# Editing a minibinder against a DUF2097 domain-containing protein

The target was a DUF2097 domain-containing protein from Methanobacteriales.

Target sequence: MERTLTMDCEDAINYVEENVEVYDVLELSYHRIFTPGEVLSIDTDDRKGKKSFRVMIQVAGDLVSQSVEVDLEEVKDDLVEIKHIPKNGEEATIITIERCETEVE

Starting binder sequence: SPKPPKKELEDAILELLRKGIKEKGVKTLDELKDVIKDVRKIIEKKYPNASSSRLLLIFMSLYQIIGGGVSNKEAMVAIAIVFNNN

Predicted starting complex, target first:
């Protein structure tokens, strides 16, 4: 069973902070579907006075897997969708993100 | 220095990736890693204020558009390896 929510990018960050646990799966979508990864760690401490939301994800290949860090605060304006798949088999949530762009012309 | 416009950054990376993949005849994960490293170096020098997380997502997205001899699944691993090593 799957549910869909629509929210702005700031609310999406808050959703991840409040609901996503280590070993849940996140799927981050930018223009095209980004390969999903298992969450290995979450670090929400500010970084040198700047807001930061660092998620370590494990990207799985056929032979090797590789962890990589994504700072969600740095990319929140870029994401169009987040899918959250809880490790415990509970209902997955698809978050559709309203554009939150702050482009300078 | 302000962040570069997303489209300008994407266009620059797209051009360099397409060229590097074609010129090297990329067929293996190791060959792809080398191209990603080279392109990342050029981009970071030209756009020093670009976020690493943004670059990561752009590289992953653009490879899926370009395609190549390395599957998308393996290419995501190659990109993750390059960005994990800073």
């Amino acid at each position: 069973m799957e549910r869909t929510l629509t929210m702005d990018c700031e609310d999406a960050i808050n959703y991840v902070e409040e609901n996503v646990e280590v070993y849940d799966v996140l799927e981050l979508s930018y223009h095209r579907i980004f390969t999903p990864g298992e969450v290995l760690s979450i670090d929400t401490d500010d970084r040198k006075g700047k807001k930061s939301f660092r998620v370590m994800i494990q990207v799985a290949g056929d032979l090797v897997s590789q962890s990589v860090e994504v700072d969600l605060e740095e990319v929140k304006d870029d994401l169009v969708e987040i899918k959250h798949i809880p490790k415990n088999g509970e209902e997955a949530t698809i978050i559709t993100i309203e554009r939150c762009e702050t482009e300078v012309e | 220095s302000p962040k570069p416009p997303k489209k300008e950054l994407e266009d620059a990376i797209l051009e360099l990736l397409r060229k590097g993949i074609k010129e090297k005849g990329v067929k293996t994960l190791d060959e792809l890693k080398d191209v990603i490293k080279d392109v990342r170096k050029i981009i970071e020098k030209k756009y020093p204020n670009a976020s690493s997380s943004r670059l990561l997502l752009i590289f992953m997205s653009l490879y899926q558009i370009i395609g190549g001899g390395v599957s998308n699944k393996e290419a995501m691993v190659a990109i993750a390896i390059v960005f994990n090593n800073n």

All structures and binding outcomes here were computed, and none was measured.

Step 1. The binder variant with A80S and F83L was predicted to bind less tightly than the starting design. Both positions lay in helix 4. A80 had packed against target V59, Q66 and V68, but serine lost V68, and leucine gave up F83's faint contact with that same valine. A hydroxyl may have suited this largely nonpolar spot poorly, though either edit could have been responsible. The starting design remained the current lead.

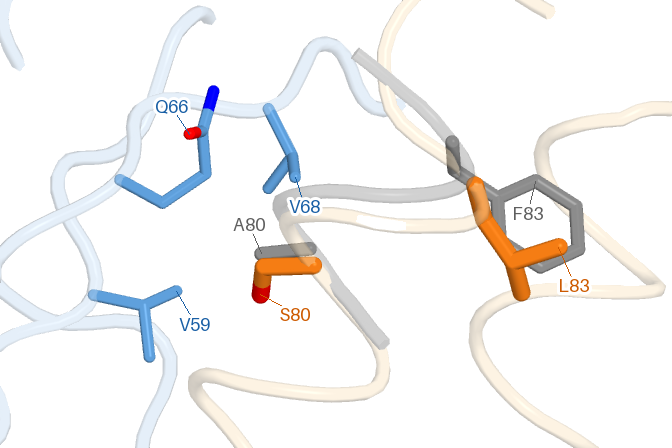
A80S and F83L near target V59, Q66 and V68, with old side chains gray, new ones orange and target residues blue. Here and below, any dashes link polar atoms that lie close in one sampled model; the text follows the consensus of the predictions, so the two can differ.

Step 2. For predicted binding, M60D with K73R was strongly detrimental, and the pair was dropped. The variant could not be placed reliably on the target. Binder M60, in helix 3, had rested against target F34, while K73, in helix 4, had formed a salt bridge with target D62. Arginine kept the positive charge, so putting a charged aspartate beside an aromatic ring seemed the likelier problem.

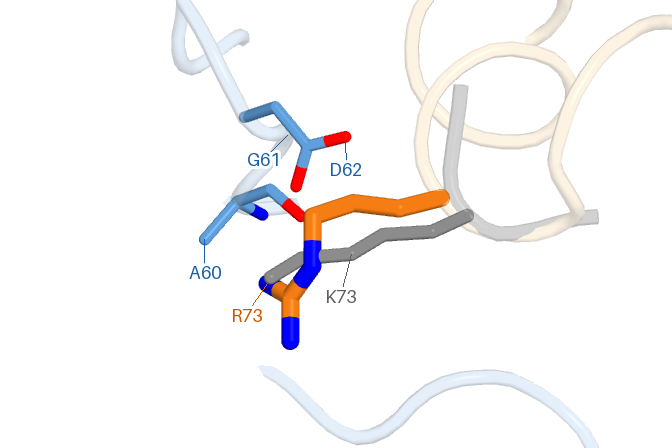
K73R, laid onto the earlier design's pose, near target A60, G61 and D62.

Step 3. M76S and V77K left the binder far less potent in the prediction and were discarded. In helix 4, M76 had packed against target T35 and V77 against target V59. Their polar replacements only grazed the target, and binder L57 and M60 lost contact with target F34. The loss of nonpolar packing probably contributed.

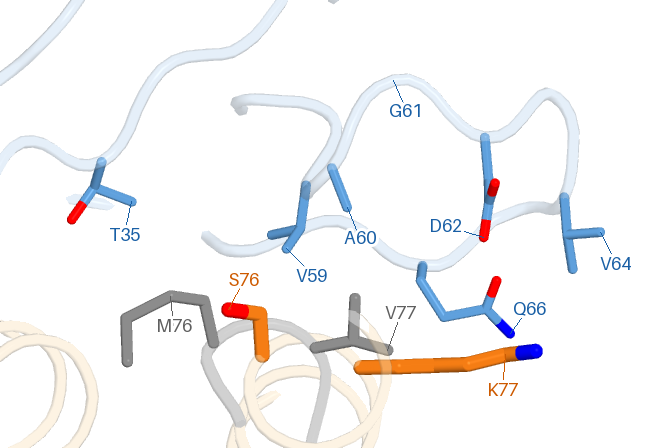
V77K and M76S near target T35, V59, D62 and Q66.

Step 4. The variant carrying S61W and I81Y was predicted to bind more tightly and became the current lead. In helix 3, S61 had touched only target Y30, whereas tryptophan also reached H31 and I33. In helix 4, tyrosine kept I81's contact with target Q66. Binder M60 shifted from target F34 to T35. The broad indole ring plausibly filled space that serine had left empty, although the two edits were not separated here.

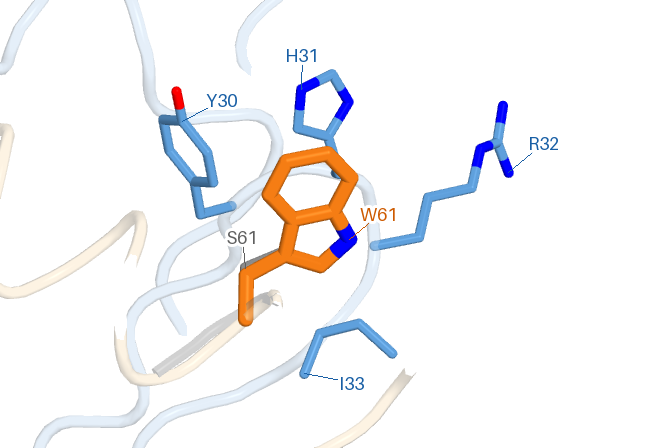
S61W near target Y30, H31, R32 and I33.

Step 5. In terms of computed binding, L56M with M60L was detrimental and was not kept. These helix 3 residues retained their partners, target V68 for position 56 and target T35 for position 60. Farther away, binder E74 stopped packing against target D62. Such small differences did not clearly explain the result.

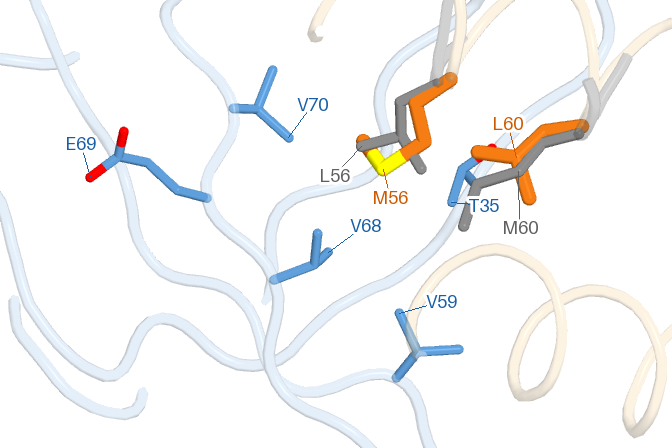
L56M and M60L near target T35, V59 and V68.

Step 6. E10R and L57R were expected to make the binder much less potent than the current lead, and both were dropped. No reliable bound arrangement emerged. Binder E10, in helix 1, had hydrogen-bonded to target Y30 and H31, and L57, in helix 3, had packed against target Y30 and V75. Arginine reversed the charge at the first position and brought charge into a hydrophobic contact at the second, and either could have disrupted docking.

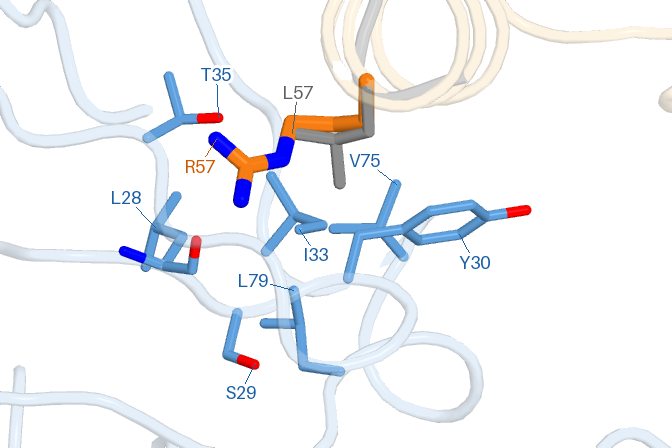
L57R, laid onto the earlier design's pose, near target L28, Y30, T35 and V75.

Step 7. The L56D and L57Y variant was predicted to bind far less tightly and was set aside. It too lacked a dependable position on the target. The binder's two leucines had covered target V68, Y30 and V75. Aspartate is costly to strip of water against a valine, and tyrosine may have been too bulky or polar for the neighbouring site.

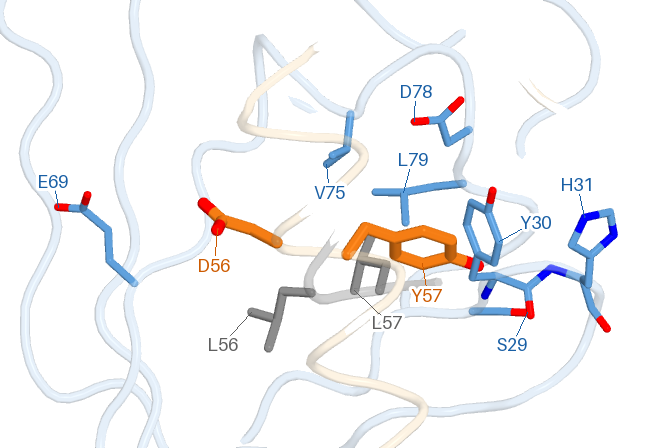
L57Y and L56D, laid onto the earlier design's pose, near target Y30, E69, V75 and L79.

Step 8. For modelled binding, K3S with M76F was unfavorable, so the current lead stood. Binder K3, in the N-terminal loop, had sat near the like-charged target K50, while serine made no lasting contact. Phenylalanine at binder position 76 packed against target P36, where methionine had only brushed V59. Both changes looked helpful locally, so the contacts did not account for the decline.

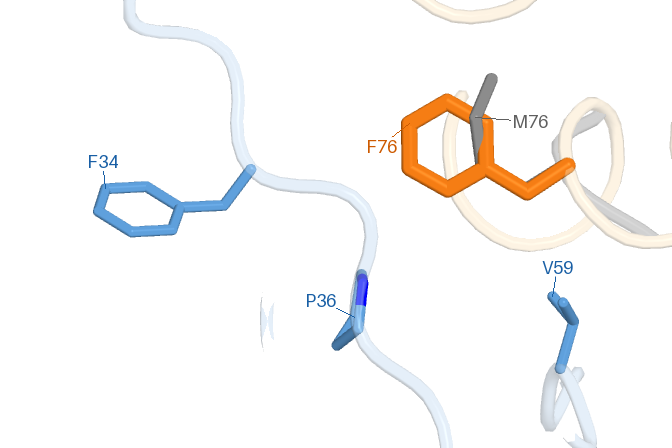
M76F near target F34, P36 and V59.

Step 9. S53A and I58Y, both in helix 3, lowered the binder's predicted potency and were not carried forward. S53 had packed against target V70 and hydrogen-bonded to the backbone of D71, but alanine, lacking the hydroxyl, made only glancing contacts. Tyrosine kept I58's contact with target Y30 and added a hydrogen bond to D78, while binder E10 lost its bond to target H31. The new bond may not have repaid those lost.

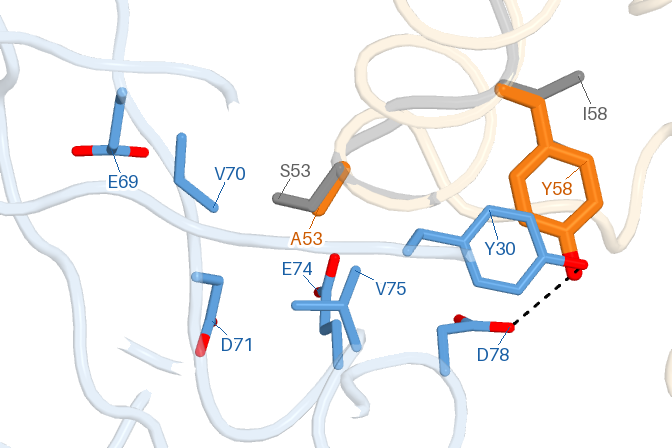
S53A and I58Y near target Y30, V70, D71 and D78.

Step 10. With E10K and A80S, the binder was predicted to bind much less tightly, and neither edit was kept. Lysine lost E10's hydrogen bonds and packing with target Y30 and H31. Serine at binder position 80 retained all of alanine's partners this time. That pointed toward the charge reversal, as in step 6, although A80S had also appeared in a weaker variant in step 1.

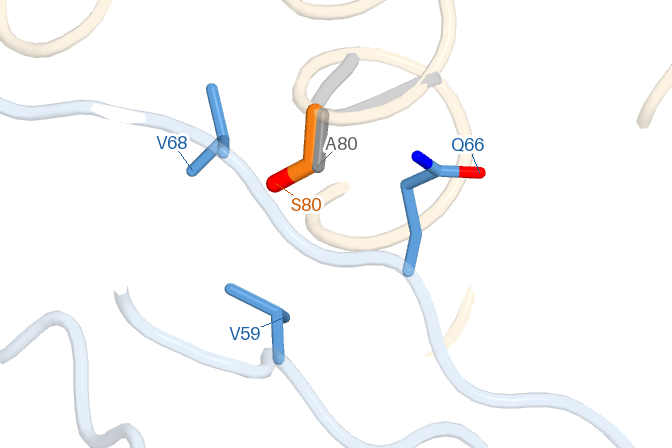
A80S near target V59, Q66 and V68.

Step 11. As far as predicted binding went, K3R with R54S was detrimental and was discarded. Binder R54, in helix 3, had formed salt bridges with target D77 and D78, and the short, neutral serine scarcely reached that acidic helix. Arginine at binder position 3 found no stable partner. The missing salt bridges were the most direct explanation.

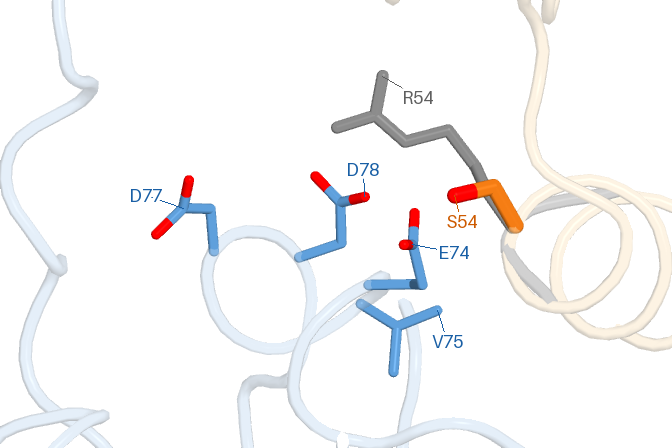
R54S near target E74, V75, D77 and D78.

Step 12. W61M and F83Y sharply reduced the binder's computed potency, leaving the current lead in place. Methionine still packed against target Y30, H31 and I33, as tryptophan had, and tyrosine skimmed target V68 just as F83 had. The unchanged partners left so large a drop unexplained, though a flexible chain may have fitted less well than a rigid ring.

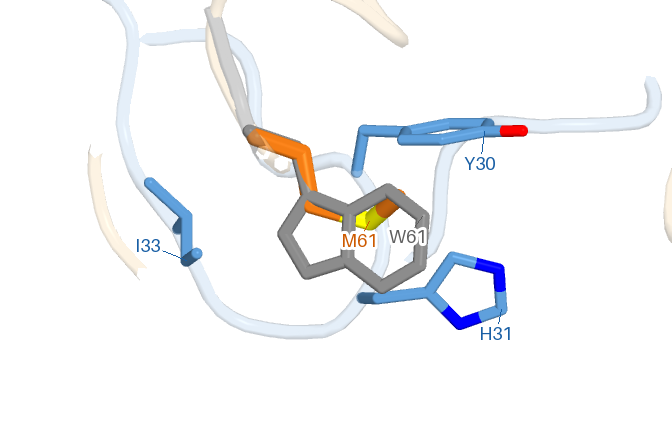
W61M near target Y30, H31 and I33.

Step 13. The E15A and W61S variant was expected to bind less tightly and was dropped. Binder position 15, in helix 1, had no persistent target contact before or after. Serine at binder position 61 kept target Y30 but lost H31 and I33. Since binder Y81 was still present, this suggested that tryptophan had contributed to the gain in step 4.

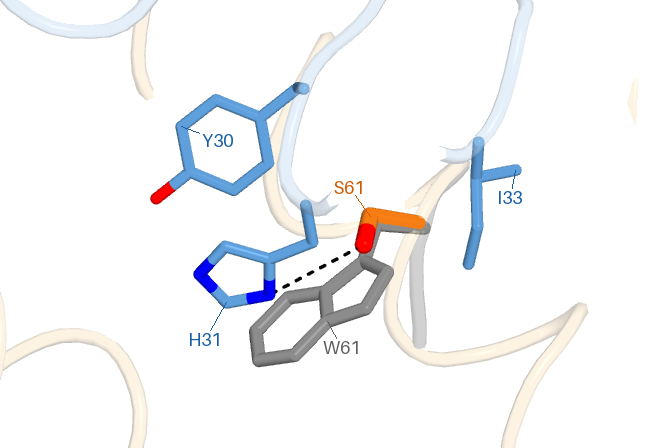
W61S near target Y30, H31 and I33.

Step 14. For predicted binding, K6F with I58L was beneficial, and this variant became the current lead. In helix 1, phenylalanine kept K6's packing against target Y30 and D78 but gave up the salt bridge to D78. Leucine at binder position 58 lost contact with target Y30.

The surrounding interface also shifted. Binder K3 formed a salt bridge with target D77, L57 moved from target Y30 to L28, and E10 and W61 lost their hold on target H31. W61 now lay among target L28, S29, Y30, I33, T35 and L79, hydrogen-bonding to the backbone at L28 and I33. This snugger seating may have outweighed the losses, but neither edit could be credited alone.

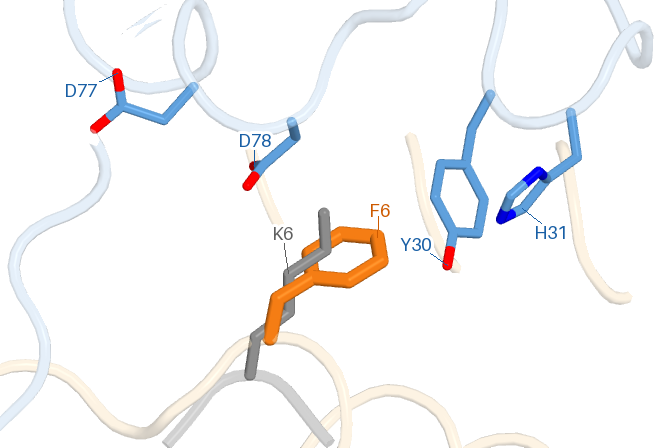
K6F near target Y30, H31, D77 and D78.

Step 15. P2I and W61Y made the binder far less potent in the prediction and were not kept. Isoleucine lost the contact between P2, in the N-terminal loop, and target E105. Tyrosine packed against target Y30, H31 and I33 but lacked tryptophan's backbone hydrogen bonds and its reach to L28, T35 and L79. Binder L57 also lost target L28 and T35. An aromatic ring alone was apparently not enough at position 61, though P2I may have shared the cost.

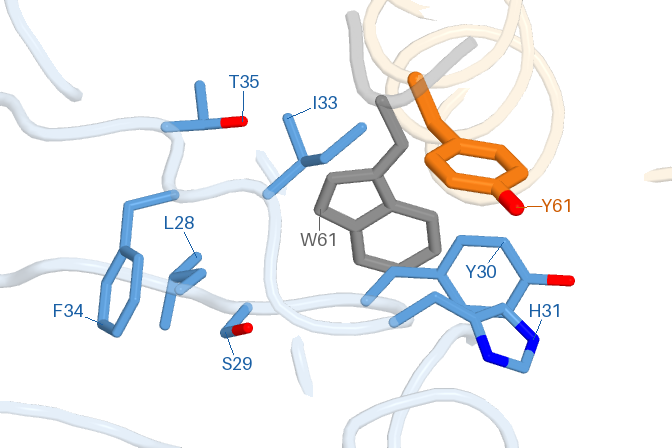
W61Y near target L28, Y30, H31, I33 and T35.

Step 16. The variant with E74L and F83L was predicted to bind far less tightly and was discarded. Its placement on the target was too uncertain to interpret. Binder E74, in helix 4, had packed against target G61 and D62 and hydrogen-bonded to the D62 backbone, despite their like charges. Leucine's side chain could not form such a bond, which may have mattered more than relieving repulsion. Binder F83 had only grazed target V68, but its replacement could also have affected the fold.

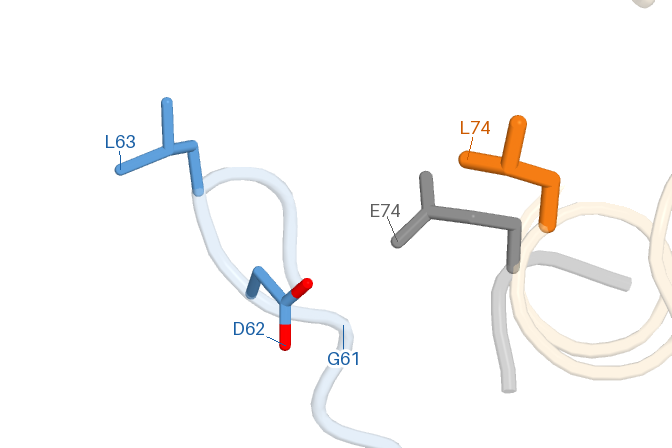
E74L, laid onto the earlier design's pose, near target G61, D62 and L63.

Step 17. For computed binding, I65V with A80G was strongly detrimental, and the pair was dropped. Both edits shrank a side chain. Valine, in helix 3, only brushed target I33, where I65 had packed. Glycine lost A80's contact with target V59 and barely reached Q66 and V68. The trimming probably left gaps, and glycine may also have loosened helix 4.

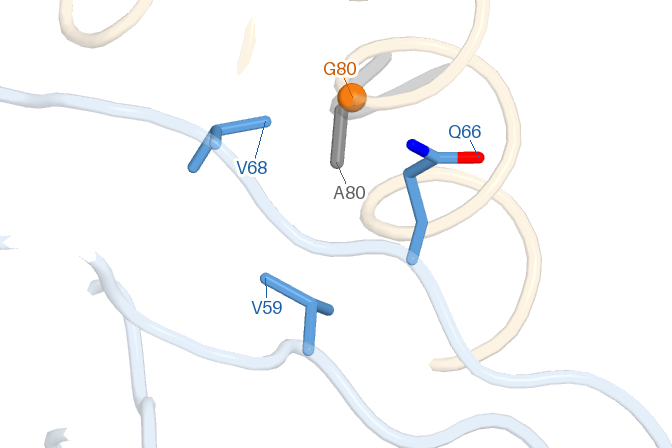
A80G near target V59, Q66 and V68.

Step 18. S53A and R54W were expected to leave the binder much less potent and were not carried forward. Alanine lost S53's backbone hydrogen bond to target D71 and packed against target E74 instead of V70. Tryptophan hydrogen-bonded to target D78 and the E74 backbone and packed against V75, but could not replace R54's salt bridge. Binder L57 also lost target L28, T35 and V70, suggesting that the changes had unseated helix 3.

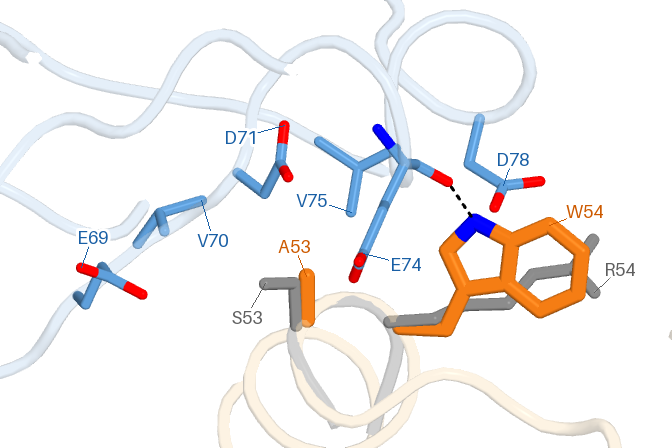
S53A and R54W near target V70, D71, E74, V75 and D78.

The best design overall came from step 14 and carried K6F, I58L, S61W and I81Y. It was predicted to bind far better than the starting design, with a confidently modelled interface.

Final binder sequence: SPKPPFKELEDAILELLRKGIKEKGVKTLDELKDVIKDVRKIIEKKYPNASSSRLLLLFMWLYQIIGGGVSNKEAMVAIAYVFNNN

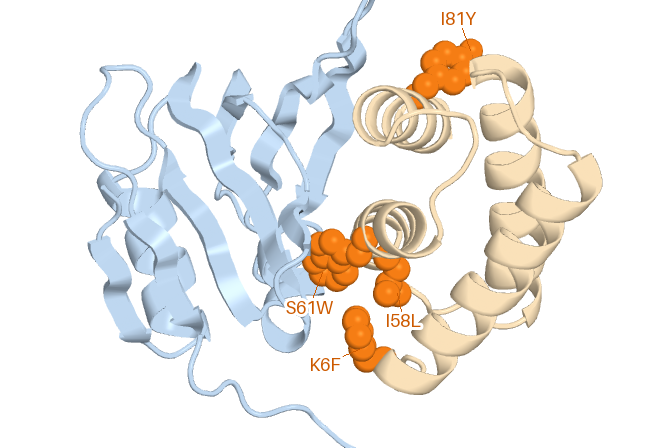
The final complex, with the target pale blue, the binder pale orange and side chains that differ from the start as orange spheres.

Because the edits came in pairs, the preferences at single positions remained inferences. The predictions favored a hydrophobic centre on binder helix 3, with tryptophan at 61 for both packing and backbone hydrogen bonds near target L28 and I33. Around it they favored L56 against target V68, L57 against L28, T35, V70 and V75, M60 against T35, and I65 against I33. On binder helix 4, they favored nonpolar M76, V77 and A80 over target P36, V59 and V68. Binder F6 beside target Y30 and Y81 beside target Q66 fitted this arrangement, though neither was shown to help alone.

At the edges, the predictions favored specific polar partners: binder E10 for target Y30, S53 for the target D71 backbone, R54 for target D78, and K73 and E74 for target D62. They disfavored variants that put charge into the hydrophobic centre, made binder position 10 positive, replaced W61, shrank I65 and A80, or removed these polar anchors, even when new contacts appeared in exchange.